Side-chain variants of a minibinder against a Borrelia cytosolic protein

The site on this Borrelia cytosolic protein poses a problem of mixed chemistry: a binder must cover a hydrophobic patch, formed by a helix and neighbouring strands, while accommodating the charged residues around it. The binder is a 72-residue miniprotein that meets the site with two helices. All structures and effects described here come from comparing computed models, and none has been measured.

Target sequence: MSTRERLASMADRMIGRFREESYFRFYKGTYSHDDEFESPEINFDKNNYTQFVGIIIDISPQELVKINDSNIYDLENLSKLYTNAEINFEIKDRVSLEGSFFEIIKIDSSVGYKTLILRGLEWR

Starting binder: SPLERFLAMTRGNLRYVADAQAKVRREVKSRAKKRQALEDLRKGRELAQVIERLLEEMIARERARRGGGPPQ

Modelled complex:
């Protein structure tokens, strides 16, 4: 078994065994195209989602410093989501868990899983 | 206990990563391939370390609950 195959297997087993009891929901943003304005808007539909599994943890203040180059974002309620879902996550797409909503602000790929940095979001 | 078995598995994964890192440093000659392999292993270690910490907290909470719980 190659090193990459072993890492993928480890990620699959760890995420599968320690996953949140509830499913996450992924919401893909769709862009409106209007050449008159030249500024596409991203839209979301709460009824159009894909379910997936993962592990979510709160990001410590020490990790917050490492994420922000200059602390110019001053982001609150950041979380880190580990998932092996085969979903094409993109920055600004949305995720939910148990009625809490998040915006994806960073994506990091590894062997057999992805890490998403999530910012808490009010989506009414 | 199931939590302690999961912790043992997770610590085994951490030992595997450490051994694999040493092997990559010793045996992989291509600088680009070595760098990529060590980065993959570093990220795998990160996930395993997160899981280890969560399991340690759960086990500690379980032990405190049993030791401080009401009489049965």
């Amino acid at each position: 078994m190659s090193t990459r195959e072993r890492l993928a297997s480890m990620a699959d087993r760890m995420i599968g065994r320690f996953r949140e009891e509830s499913y996450f929901r992924f919401y893909k943003g769709t862009y409106s195209h209007d050449d008159e304005f030249e500024s596409p808007e991203i839209n979301f539909d709460k009824n159009n989602y894909t379910q997936f599994v993962g592990i979510i943890i709160d990001i410590s203040p020490q990790e917050l410093v490492k994420i922000n180059d200059s602390n110019i974002y001053d982001l609150e309620n950041l979380s880190k989501l580990y998932t092996n879902a085969e979903i094409n996550f993109e920055i600004k797409d949305r995720v939910s868990l148990e009625g809490s909503f998040f915006e994806i602000i960073k994506i990091d790929s590894s062997v057999g899983y992805k890490t998403l940095i999530l910012r808490g979001l009010e989506w009414r | 206990s199931p939590l302690e078995r999961f912790l043992a598995m997770t610590r085994g994964n951490l030992r595997y990563v450490a051994d694999a890192q040493a092997k990559v440093r010793r045996e992989v000659k291509s600088r680009a391939k070595k760098r990529q392999a060590l980065e993959d292993l570093r990220k795998g270690r990160e996930l395993a370390q997160v899981i280890e910490r969560l399991l340690e907290e759960m086990i500690a909470r379980e032990r405190a609950r049993r030791g401080g719980g009401p009489p049965q």

At the start, the binder's first helix lays F6, N13 and Y16 along the target helix. Its second helix places L47, V50 and I51 on the hydrophobic patch, while D40, K43 and E46 form salt bridges with target R4, D108 and K80, respectively. Each variant is made from, and compared with, the best so far, called the working design. All mutations are in the binder.

Y16Q, in the first helix, gives a poorer predicted binder. The tyrosine rests against target R6 and M10, whereas glutamine finds no lasting partner, and binder L54 and M58 also lose contact with target F18. The ring probably supplies a packing surface that a flexible amide cannot.

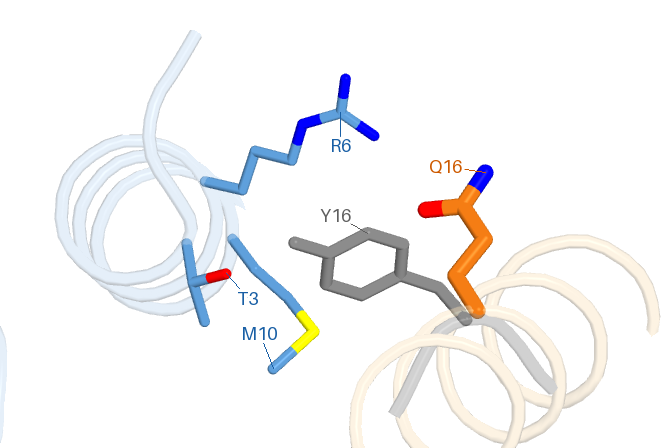
Y16Q near target T3, R6 and M10, with the old side chain in gray, the new one in orange and target residues in blue. The close-ups each come from a single predicted structure, whose polar contacts are dashed; only those that persist from model to model count as bonds in the text.

With D40E, in the second helix, predicted affinity is lower. Either acid pairs with target R4 and touches V111, but packing on target T3, M10 and F18 is reduced elsewhere. Accommodating the extra methylene may shift the binder.

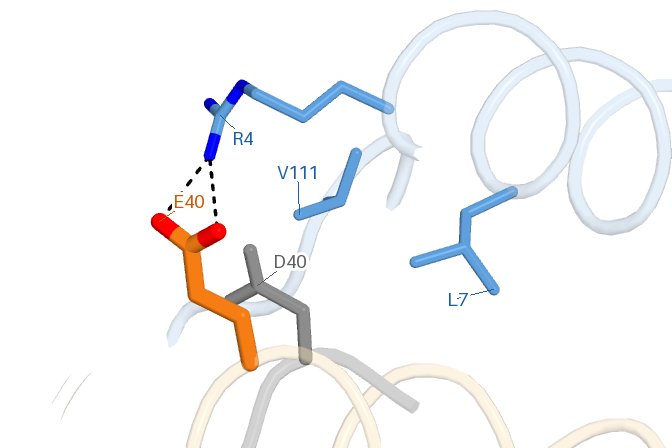
D40E beside target R4, L7 and V111.

D40L/K43R is predicted to be severely damaging. Leucine removes the charge that pairs with target R4, and arginine puts a bulkier group where lysine meets target D108, S109 and S110. The variant cannot be placed reliably, and the effects of the two mutations cannot be separated.

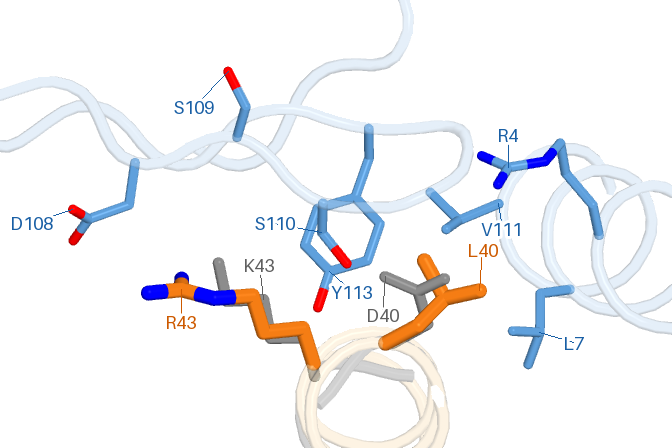
D40L/K43R with target R4, D108, S109, S110 and V111.

G44E/L47V yields a much poorer predicted binder. Binder G44 lies close to target L7, S110 and Y113, while L47 nestles among target A11, M14, I15, Y82 and Y113. The variant's binding position is uncertain. Glutamate may crowd a tight space and valine may underfill the pocket, but neither is tested alone.

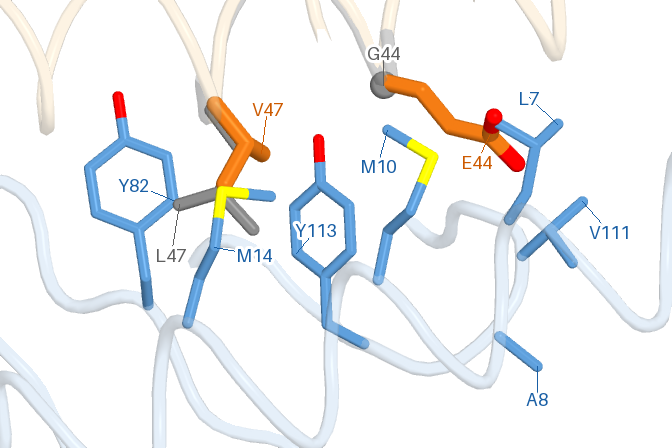
G44E/L47V laid onto the working design's pose, near target L7, M14, Y82 and Y113.

Predicted affinity falls with K43L. Leucine can form neither the lysine's salt bridge to target D108 nor its hydrogen bond to the S109 backbone, and no dependable arrangement of the complex emerges. A hydrophobic side chain may be ill suited to this polar edge.

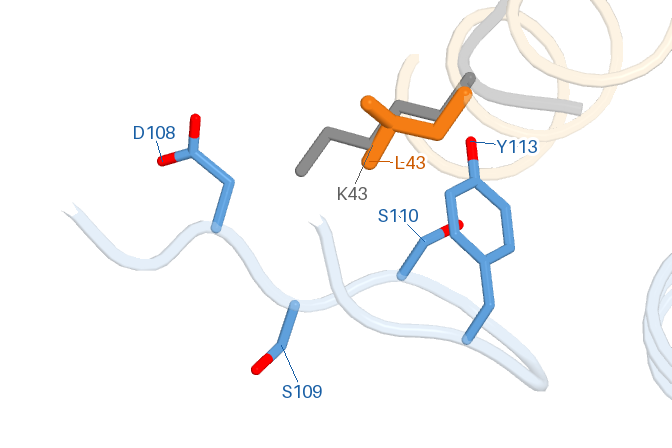
K43L opposite target D108, S109, S110 and Y113.

I51V is a better predicted binder and becomes the working design. Valine, one carbon smaller, lies against target M14 and F18 just as isoleucine does. It may fit more easily, although the unchanged contacts do not explain the gain.

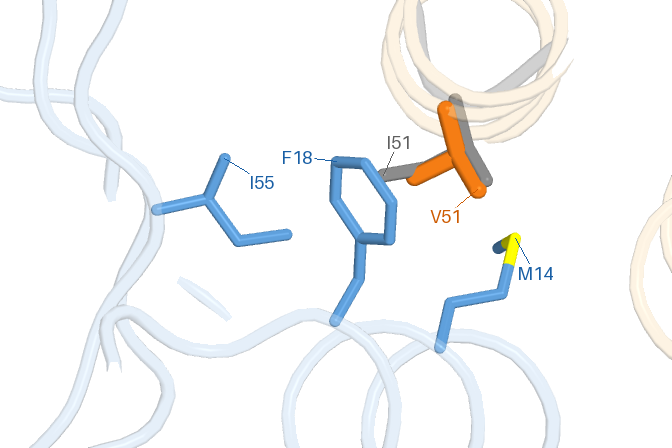
I51V with target M14, F18 and I55.

With N13D, predicted affinity is much higher, and the mutation is carried forward. Asparagine only packs against target M10. Aspartate keeps that contact, reaches M14 and forms salt bridges with target R6 and R13, while binder M9 also meets R13. Because the two side chains are similar in size, the benefit probably comes from placing a negative charge beside the arginines.

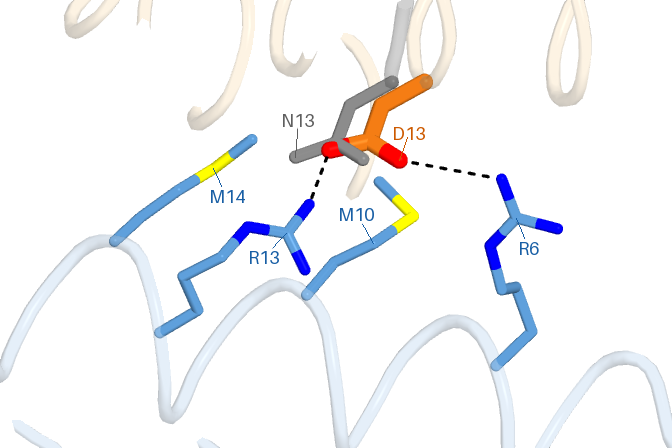
N13D among target R6, M10, R13 and M14.

A48M is predicted to be damaging. Alanine touches target M14, and methionine extends to M10 as well. Binder Y16 also regains contact with M10, but binder D13 loses its salt bridge to target R6. The longer side chain may disturb its neighbours enough to outweigh the added packing.

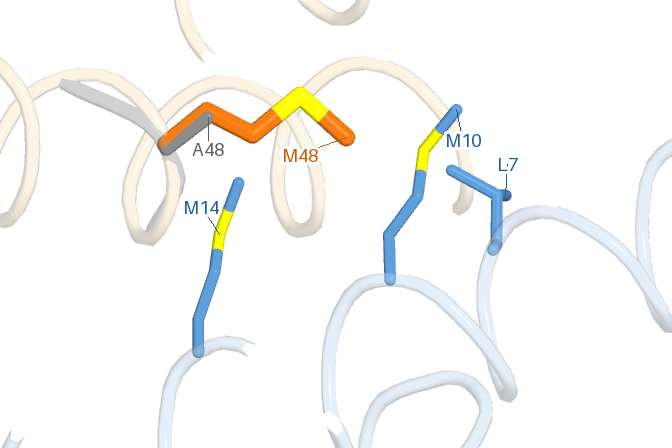
A48M facing target L7, M10 and M14.

Y16W/V17I is predicted to be advantageous, and both mutations join the working design. Tyrosine at this stage hydrogen-bonds to target T3 and leans on R6, whereas tryptophan spreads across T3, R6 and L7. Isoleucine settles against target M10, which valine only grazes. Binder E46 gains packing on target Y82, although the bridge from binder D13 to target R6 is lost. Broader coverage of the target helix plausibly explains the gain, which belongs to the pair.

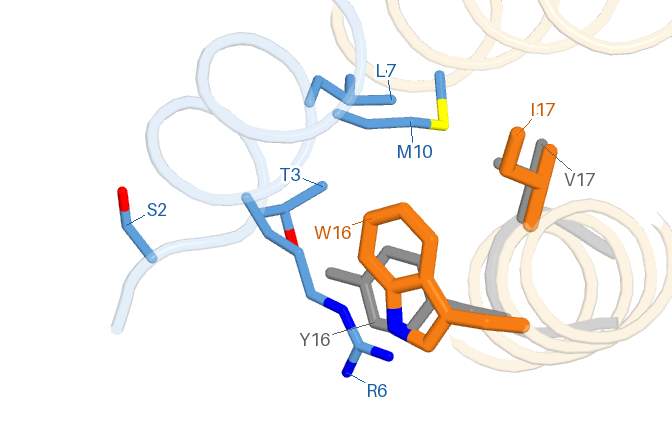
Y16W/V17I along target T3, R6, L7 and M10.

R53K leaves predicted affinity essentially unchanged and is not kept. Arginine only brushes target I57, and lysine makes no persistent contact, consistent with a peripheral position.

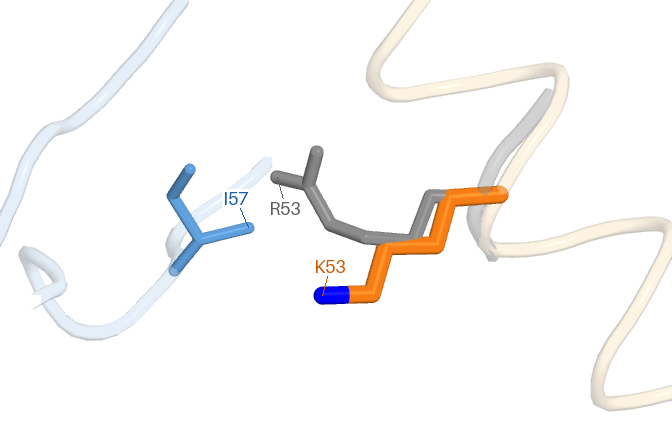
R53K near target I57.

V50W/V51Y makes a poorer predicted binder. Tryptophan retains the contacts with target I57 and Y82 and adds I55, while tyrosine stays on target M14 and F18. However, binder E46 loses its salt bridge to target K80, and binder D13 leaves target M14. Together, the large rings may displace neighbouring parts of the interface.

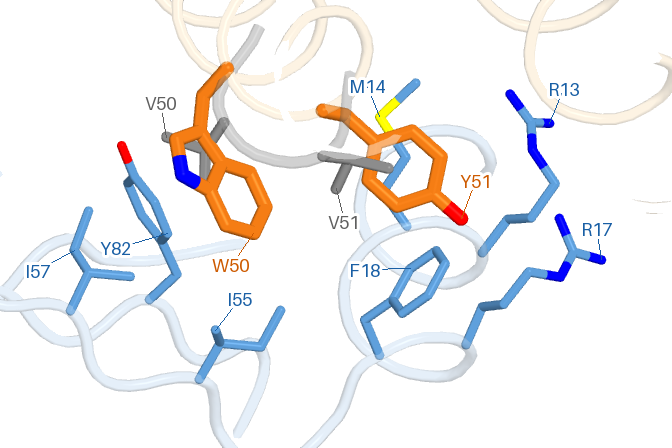
V50W/V51Y with target M14, F18, I55, I57 and Y82.

K43S is predicted to be tolerated, with no clear gain, so the working design keeps lysine. Serine gives up the contacts with target D108, S109 and S110 but preserves the hydrogen bond from its own backbone to target Y113, and binder I17 picks up target L7. The salt bridge thus appears dispensable, suggesting that K43L suffers from leucine's shape or hydrophobicity more than from the missing charge.

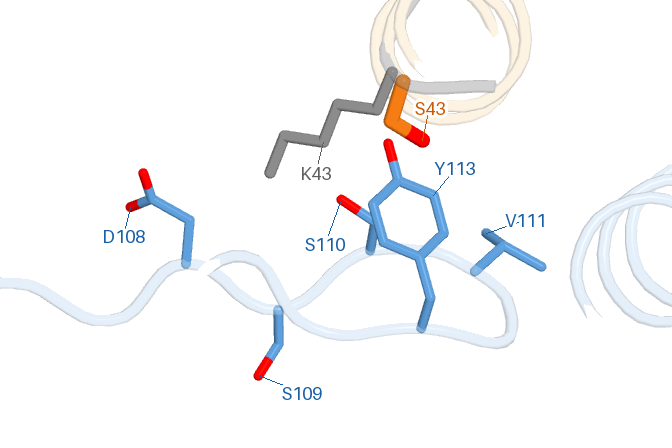
K43S beside target D108, S109, S110 and Y113.

Predicted affinity is far lower with F6D/L47Y. At binder position 6, aspartate replaces packing on target R17 with a salt bridge and still touches F18. Tyrosine occupies the leucine's pocket, reaching target I55 and hydrogen-bonding to the I15 backbone, while binder E46 loses its hold on target K80 and Y82. An overfilled pocket is a plausible cause, but removing the phenylalanine ring may also contribute.

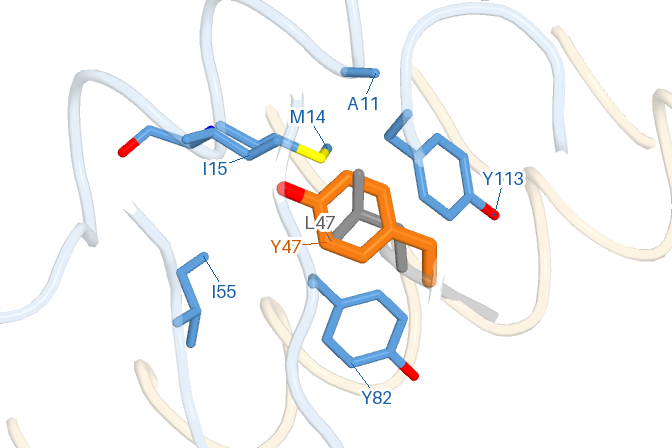
L47Y among target A11, M14, I15, I55, Y82 and Y113.

I17F is predicted to be strongly damaging. Phenylalanine keeps the contact with target M10 and adds L7, but binder W16 loses target T3 and L7, and binder L41 also loses T3. The ring appears to compete with the adjacent tryptophan for space.

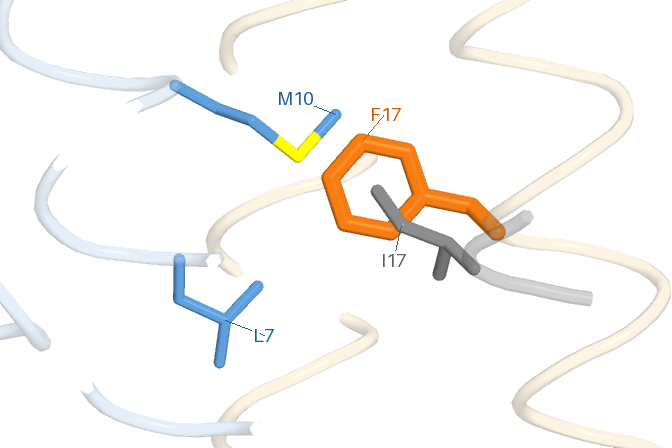
I17F next to target L7 and M10.

Q49E is predicted to be neutral and is not adopted. Neither side chain engages the target steadily, which probably explains why the added charge matters so little.

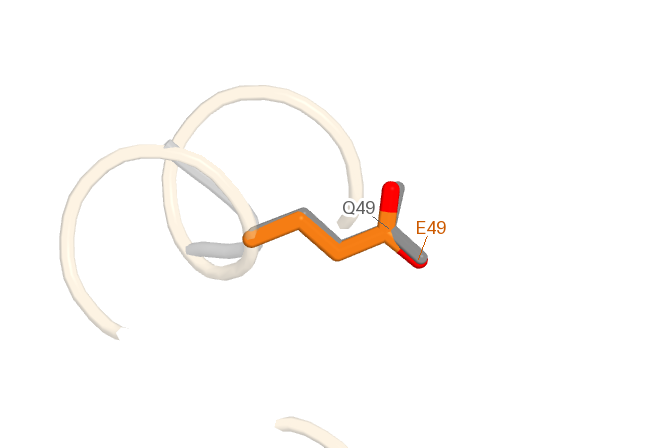
Q49E, with no target residue close enough to be drawn.

D13L lowers predicted affinity. Aspartate pairs with target R13 and packs against M10 and M14, whereas leucine only skims these residues, and binder W16 slips off target T3. This supports the inference that the position benefits from negative charge, despite the nearby methionines.

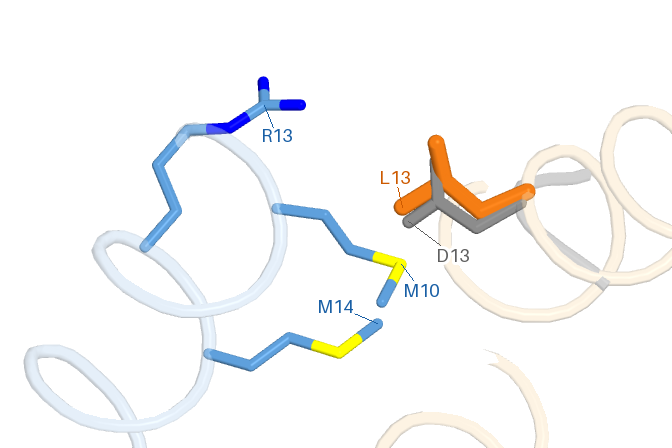
D13L with target M10, R13 and M14.

The L41Y design is a poorer predicted binder. Tyrosine preserves the leucine's packing on target T3 and L7 and adds a hydrogen bond to T3, but binder W16 loses its own contact there. The new bond may not repay the cost of fitting a larger ring.

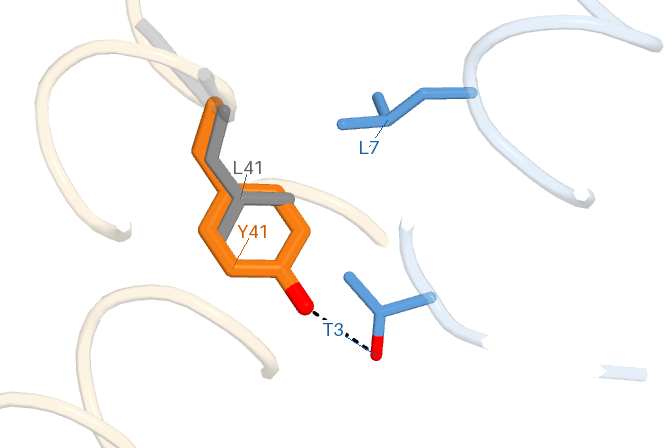
L41Y facing target T3 and L7.

For D40V/V50I, predicted affinity is lower. Valine still touches target V111 but cannot pair with R4, while isoleucine keeps the contacts with target I57 and Y82. Nearby, binder I17 moves from target M10 to L7, binder L41 leaves L7, and binder K43 switches its hydrogen bond from target S109 to S110. The lost salt bridge is a likely cause, though V50I is not isolated.

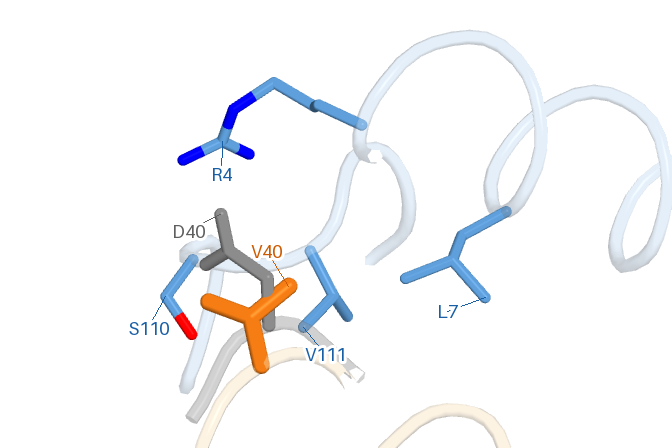
D40V near target R4, L7, S110 and V111.

D40L alone is predicted to be damaging. Leucine lies against target R4 and V111 without the aspartate's salt bridge, and binder E46 and L47 lose packing on target Y82 and I15, respectively. Taken with D40E, this suggests that both charge and short reach matter here.

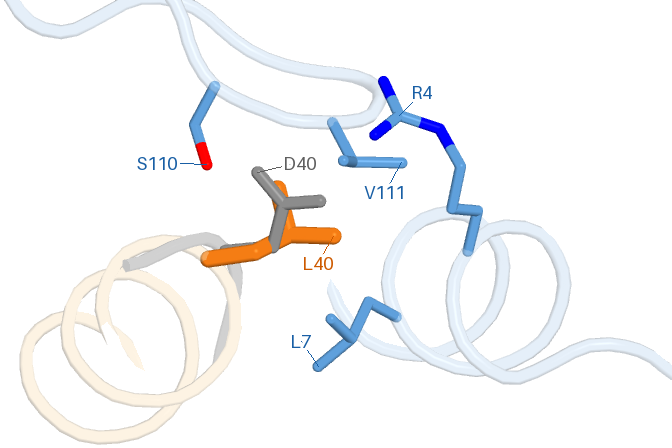
D40L beside target R4, L7, S110 and V111.

The best design overall carries N13D/Y16W/V17I/I51V. It is a much better predicted binder than the start, and its interface is modelled with confidence.

Final binder: SPLERFLAMTRGDLRWIADAQAKVRREVKSRAKKRQALEDLRKGRELAQVVERLLEEMIARERARRGGGPPQ

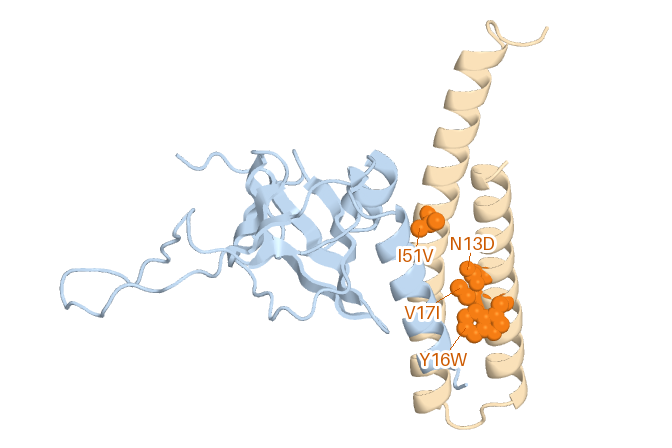
The final complex, with the target in pale blue, the binder in pale orange and side chains that differ from the start as orange spheres.

Against this target, the predictions favor a closely fitted hydrophobic core flanked by short acidic side chains. Binder D13, the largest single predicted gain, pairs with target R13, and binder D40 pairs with target R4. Between them, modest aliphatic residues at binder L41, L47, A48, V50 and V51 cover the patch from target L7 to F18 and Y82, while binder W16 and I17 together cover the start of the target helix. Binder position 43 accepts lysine or serine, and positions 49 and 53 tolerate the conservative changes tried. The predictions argue against hydrophobic replacements at 13, 40 and 43, and against extra bulk at 41 and 48 or a ring at 17, even when these add contacts. On the weaker evidence of paired mutations, they also favor keeping F6, G44 and L47 and avoiding large aromatic residues at 50 and 51.